# Nanobody against a bacterial peptidase A2 domain-containing protein

Target sequence: MSIEFPLRQKRTPFGLVSDPKIPVTIRLLRGDRRYYFLLDTGADFSLAPRRLAHQVGLDWEQLRASQVIGVEQRGVNARVGRLPIRVGPLDFTVRCFFVDALRTPFILGRADFLDHLILHIDPSARRIILDDIP

Starting nanobody (VHH), numbered sequentially along the chain: QVQLQESGGGLEQPGGSLRLSCATSGVGLIILPQGWYRQAPGKQRELVATFSLFGTTKYADFVEGRFTISRDNAKNTVYLQMNGLRPEDTAVYYCHATAFFRNDVDIDDYWGQGTQVTVSS

Computed backbone of the complex, before any changes:
Amino acid sequence: MSIEFPLRQKRTPFGLVSDPKIPVTIRLLRGDRRYYFLLDTGADFSLAPRRLAHQVGLDWEQLRASQVIGVEQRGVNARVGRLPIRVGPLDFTVRCFFVDALRTPFILGRADFLDHLILHIDPSARRIILDDIP
Amino acid sequence: QVQLQESGGGLEQPGGSLRLSCATSGVGLIILPQGWYRQAPGKQRELVATFSLFGTTKYADFVEGRFTISRDNAKNTVYLQMNGLRPEDTAVYYCHATAFFRNDVDIDDYWGQGTQVTVSS
């Protein structure tokens, strides 16, 4: 099974670069919402802001405390939980680090997601393709 | 504690109908796929139908459009409407859920005790 998304570009001070974000459906307490997550083959695990943990009904104080992968500051709080997501017609339940910092990105990493797919990033065709591994 | 409570089995004639129910309880439990498996004597347990968290349904080929899975989110209950029953549908039907507790990372499988469906020949 193959899922396609457009590969958009973002403007930087040094020119346009590919911006491989995909729409991800998450079930919040108030209903399903779509979020754009950056696909990041360099991330071991997925990341999201602490506020998302609250919105999906997780209790921050009950989540297991952990360090954010690649975090350089001492004292950046992160907690790990499971986050059910839908990408196109496919469902995943990823381990996600919820980070208590102002500028936390939405990232889909390798564990429970990219490790189970073939990812194609094609800037010339402006396409992102996720192929399910048979 | 997690409990899957099946009901609705019984004896039916060919072409008849039954509605199975599976109520799930467990404080803080998040159910991913939930559905039905069946096991006839001397056979392996096999998938009948599942309903995912986001509403995707899946049916075994032998269902042939005769069964419908649905969910009542308010009651935390999954149903299997079984129409056009055949003697080959005779089996113990088990409710199954894959789930995790809110705030945990471990995902586990849960099974009910089973309910007998018998279709006379």

Nothing here was measured: all structures and effects on binding came from computational prediction.

## CDR2 and its partners in CDR3

The predicted effect of the binder mutations Ser52→Thr + Asn103→Thr on binding was strongly negative. In the starting design, Ser52 hydrogen-bonded to target Asp91, while Asn103 bonded to the backbone of target Asp59 and packed against target Asp59, Gln62 and Leu63. The variant could not be placed reliably. Threonine's branch near the backbone may have crowded either site.

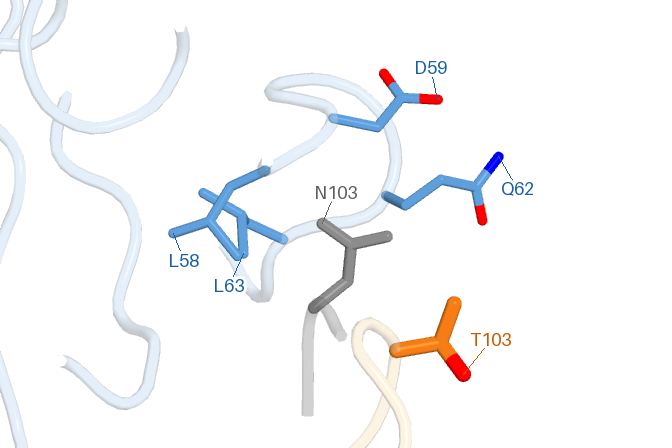
Asn103→Thr overlaid on the earlier pose, with the old side chain gray, the new one orange, and target Asp59, Gln62 and Leu63 blue. Each close-up shows one of several predicted models, with close polar atoms joined by dashes; the text goes by what most predictions agree on, which may be fewer bonds.

The Phe54→Ile variant was predicted to bind far less strongly than the starting design. Phe54 in CDR2 had lain against target Thr25, Arg27, Pro84, Ile85, Arg86 and Asp91, with a backbone hydrogen bond to Arg86. Isoleucine gave no dependable pose, suggesting that hydrophobicity alone could not replace a broad, flat ring across these strands.

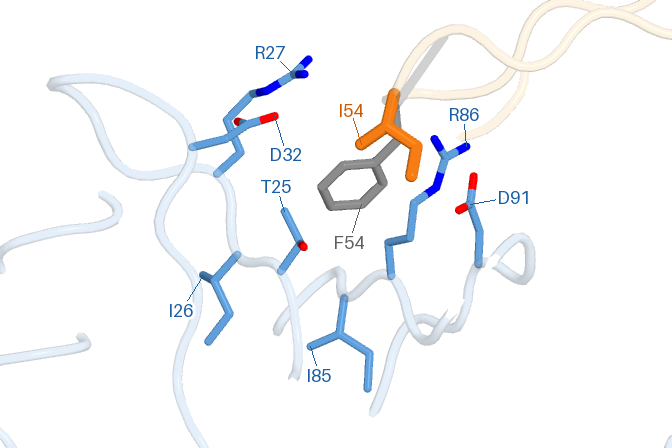
Phe54→Ile overlaid on the earlier pose, near target Thr25, Arg27 and Arg86.

For Phe54→His + Asp104→Tyr + Ile107→Tyr, the computed verdict was a severely impaired binder. Histidine offered a smaller, more polar ring at position 54. In CDR3, Asp104 had only grazed target Gly81 and Arg82, and Ile107 had rested on target Arg82 and Thr93. No convincing complex emerged, and the three effects could not be separated.

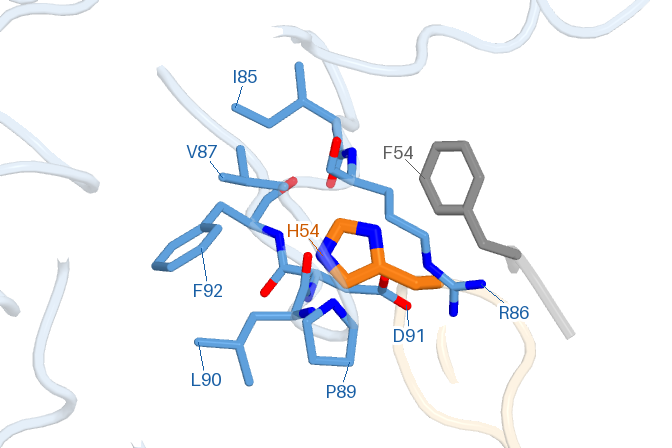
Phe54→His superimposed on the earlier pose, beside target Ile85, Arg86 and Asp91.

The modelled effect of Phe54→Tyr + Thr56→Ile + Phe100→Gly was strongly negative. These mutations added a hydroxyl to the ring at 54, removed the hydroxyl of Thr56, a hydrogen-bond partner of target Arg86, and deleted the ring that covered target Arg82 and Pro84. Any of them might explain why the pose became uncertain.

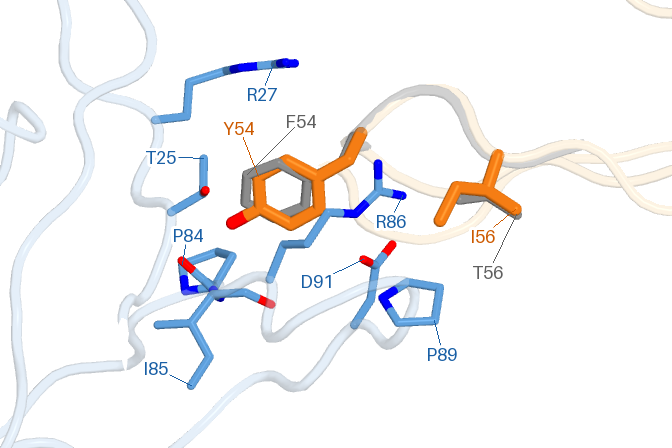
Phe54→Tyr + Thr56→Ile overlaid on the earlier pose, with target Arg27, Arg86 and Asp91.

## CDR3 and the target loop around Asp59

The Arg102→Lys variant was predicted to bind more strongly, and it replaced the starting design as the current lead. Arg102 had packed against target Leu58, whereas lysine formed a salt bridge with target Asp59. Binder Asn103 also gained a further hydrogen bond to that aspartate. Both side chains are positive, so the benefit plausibly came from the shorter lysine placing its charge better.

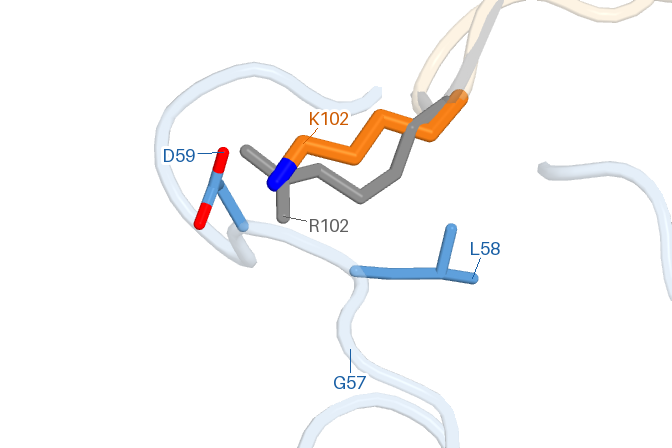
Arg102→Lys beside target Gly57, Leu58 and Asp59.

For Leu32→Val + Asn103→Ser + Asp108→Asn, the computed verdict was an improved binder, and all three were carried forward. In CDR1, Val32 kept leucine's contact with target Thr93 but not with Pro84. Ser103 touched target Gln62, giving up asparagine's contacts with target Asp59 and Leu63, while position 108 made no consistent contact before or after. Binder Lys102 traded its salt bridge for a backbone-to-backbone hydrogen bond with target Asp59 and packing against Leu58, and binder Phe54 reached target Ile26. Smaller side chains may have let the loops settle differently, though no single mutation could be credited.

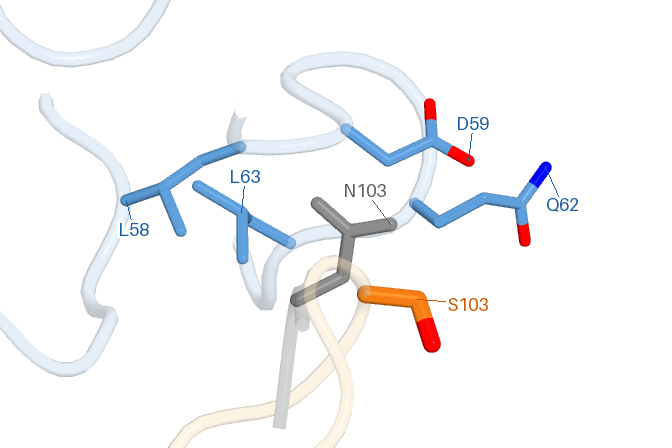
Asn103→Ser with target Asp59, Gln62 and Leu63.

## The target strand at Arg82 and Pro84, and its flanks

The predicted effect of Phe100→Gln on binding was strongly negative. In the current lead, Phe100 packed against target Arg82, Pro84 and Thr93, and with glutamine no reliable pose was found. A flexible polar amide was probably a poor cover for the proline ring and the nonpolar parts of its neighbours.

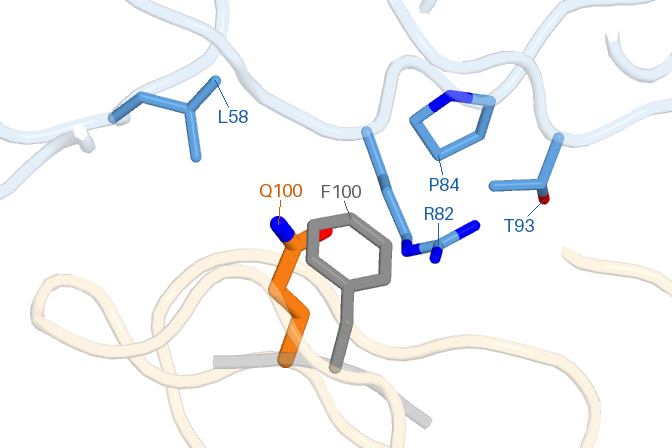
Phe100→Gln facing target Arg82, Pro84 and Thr93.

The Thr56→Arg + Ser103→Thr + Asp104→Tyr variant was expected to bind far less strongly. Thr56 had hydrogen-bonded to target Arg86, so arginine there may have brought like charges together. Ser103 had rested on target Gln62, and Asp104 had only brushed the target. With the complex poorly defined, the added bulk in CDR3 remained an equally possible cause.

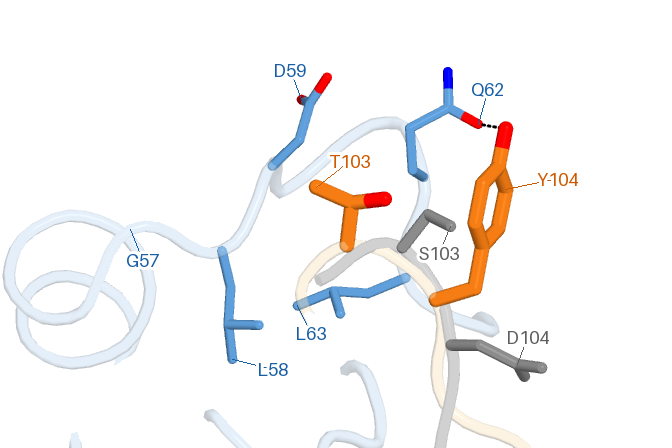
Ser103→Thr + Asp104→Tyr near target Asp59, Gln62 and Leu63.

For Lys102→Trp + Asp104→Tyr, the modelled verdict was a greatly impaired binder. Lys102 had lain against target Leu58 with its backbone bonded to target Asp59, while Asp104 skimmed target Leu63, Gly81 and Arg82. The variant found no settled position. Exchanging two charged residues for large aromatics may have distorted this end of CDR3.

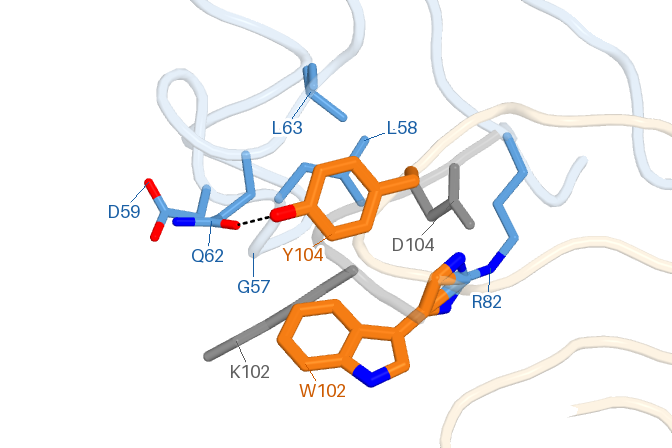
Lys102→Trp + Asp104→Tyr with target Leu58, Asp59, Leu63 and Arg82.

The computed effect of Ser52→Phe + Phe100→Tyr was strongly negative. Phenylalanine at 52 put a large ring in place of a small hydrogen-bond partner for target Asp91. Tyrosine at 100 added a hydroxyl to the ring facing target Arg82, Pro84 and Thr93. No trustworthy pose resulted, and this pair alone could not show which change mattered.

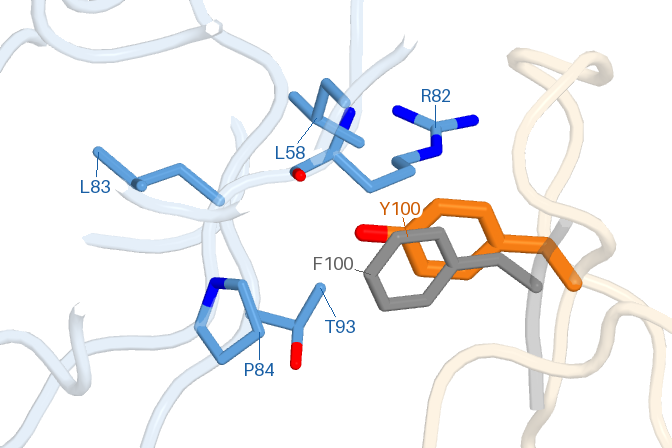
Phe100→Tyr beside target Arg82, Pro84 and Thr93.

The Val32→Leu + Leu53→Ile + Phe100→Ile variant was predicted to bind much less strongly. Val32 had touched target Thr93, and Leu53 had packed against target Pro84 and made a backbone hydrogen bond to target Arg27. Position 100 lost its aromatic ring. All three sites stayed hydrophobic, yet the placement became unreliable, suggesting that side-chain shape mattered here.

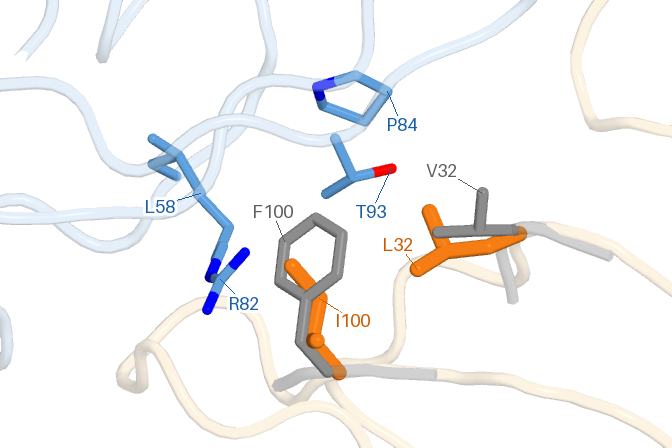
Val32→Leu + Phe100→Ile around target Arg82, Pro84 and Thr93.

For Phe54→Val + Gly55→Asn + Phe100→Tyr, the predicted verdict was a severely impaired binder. Valine was probably too small to span the surface that Phe54 had covered, including target Ile26, Pro84 and Arg86. Gly55 had only glanced off target Arg86, but replacing it may have restricted the CDR2 backbone. Without a credible pose, neither change could be separated from the hydroxyl added at 100.

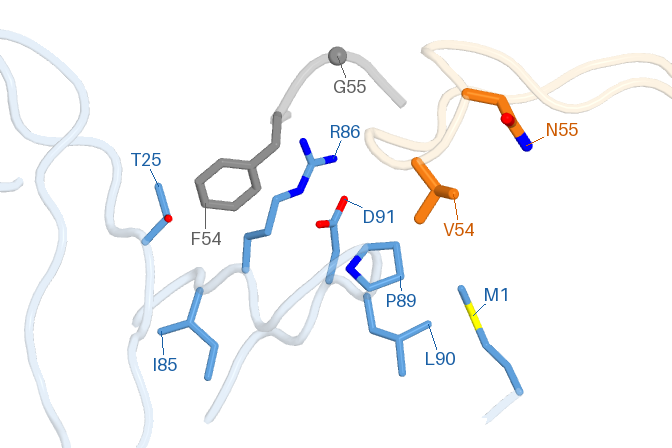
Phe54→Val + Gly55→Asn overlaid on the earlier pose, near target Thr25, Arg86 and Asp91.

## The interface rim and the central strands

The predicted effect of Pro33→Val + Asp104→Ser on binding was positive, and this variant became the current lead. Neither residue at 33 made a lasting target contact, and Ser104, like the aspartate, only grazed target Leu63, Gly81 and Arg82. Elsewhere, binder Thr56 gained a hydrogen bond to target Asp91. Contacts at the mutated sites did not explain the gain, which may have come through loop shape.

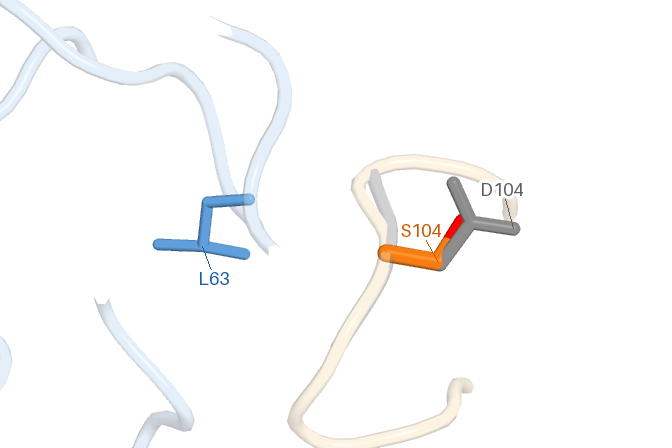
Asp104→Ser near target Leu63.

The Phe100→Tyr variant was expected to bind about as strongly as the current lead and was not kept. Tyrosine preserved the packing against target Arg82, Pro84 and Thr93, although binder Thr56 lost its bond to target Asp91. This tolerance suggested that the accompanying mutations caused the earlier losses with Tyr100, though those variants were built on a different lead.

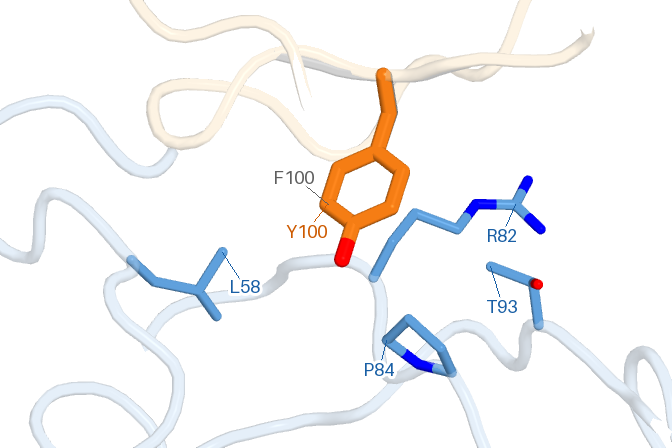
Phe100→Tyr with target Leu58, Arg82, Pro84 and Thr93.

For Phe54→Gly + Phe100→Trp, the computed verdict was a greatly impaired binder. Both phenylalanines had touched target Pro84. Glycine removed the broad CDR2 side chain entirely, while tryptophan enlarged the ring facing target Arg82 and Thr93. No clear pose remained. Losing Phe54 could have been enough, so tryptophan's own effect was unresolved.

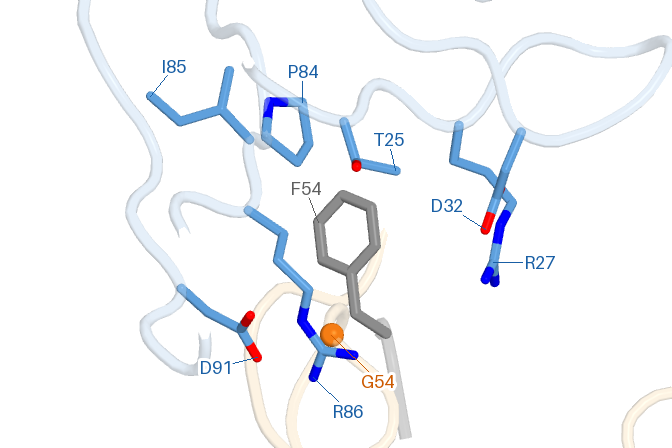
Phe54→Gly superimposed on the earlier pose, with target Thr25, Arg27, Pro84 and Arg86.

The modelled effect of Ile107→Asp on binding was negative. Isoleucine had packed against target Arg82 and Thr93, and aspartate instead formed a salt bridge with that arginine. Binder Lys102 gained contact with target Gly57, but binder Val32 lost a contact with target Pro84 that it made in the current lead. The new charge pair apparently did not repay the lost packing and the cost of drawing a carboxylate out of water.

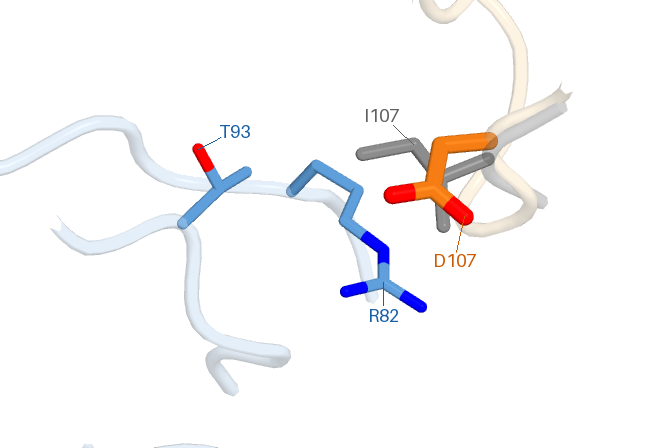
Ile107→Asp beside target Arg82 and Thr93.

The Ser52→Phe + Leu53→Thr + Lys102→Trp variant was predicted to bind far less strongly. It removed the serine that bonded to target Asp91, shortened the side chain lying on target Pro84, and put a bulky ring beside target Asp59. Its position on the target was uncertain, and the damage could have arisen in CDR2, CDR3 or both.

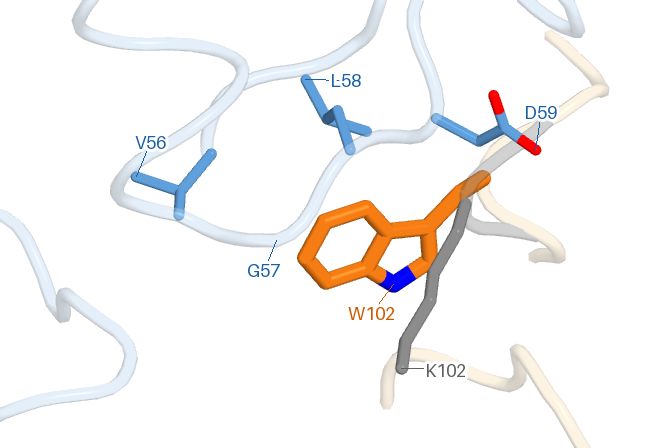
Lys102→Trp near target Gly57, Leu58 and Asp59.

For Val32→Leu + Val105→Tyr + Ile107→His, the predicted verdict was a severely impaired binder. Val105 had fitted against target Val80, Gly81 and Arg95, with a backbone hydrogen bond to target Arg82, and tyrosine may have been too large for so close an approach. The other mutations altered two residues that shared target Thr93. No dependable complex was available to distinguish these causes.

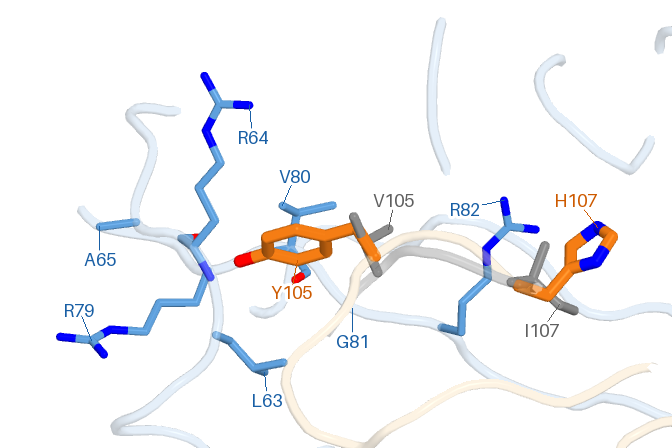
Val105→Tyr + Ile107→His overlaid on the earlier pose, with target Val80, Gly81 and Arg82.

## The whole interface

The best design carried Leu32→Val + Pro33→Val + Arg102→Lys + Asn103→Ser + Asp104→Ser + Asp108→Asn. It was predicted to be a far better binder than the starting nanobody, and its interface was modelled with confidence.

Final sequence: QVQLQESGGGLEQPGGSLRLSCATSGVGLIIVVQGWYRQAPGKQRELVATFSLFGTTKYADFVEGRFTISRDNAKNTVYLQMNGLRPEDTAVYYCHATAFFKSSVDINDYWGQGTQVTVSS

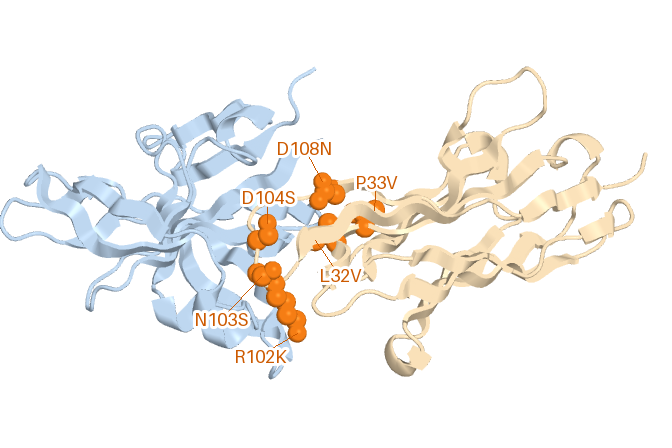
The final complex, with the target pale blue, the binder pale orange and side chains that differ from the start as orange spheres.

The predictions favored two binder aromatics on the target strands around Pro84. Position 54 did best as phenylalanine: every variant replacing it fared far worse, although only isoleucine was tested alone. Position 100 accepted phenylalanine or tyrosine, but not glutamine. Around these rings, aliphatic Val32, Leu53, Val105 and Ile107 supplied packing, while the small hydroxyl residues Ser52 and Thr56 bonded to the target's Asp91 and Arg86 patch. Backbone hydrogen bonds at binder positions 53, 54, 102 and 105 completed the interface.

Beside target Asp59, the predictions favored lysine over arginine at binder position 102, the only gain traced to a single mutation. Serines at 103 and 104 were favored as parts of combined changes. The predictions argued against giving up either aromatic ring, and against trading the packing of Ile107 for an aspartate salt bridge. They also disfavored large aromatics at binder positions 52, 102, 104 and 105, though these were only ever tested alongside other mutations.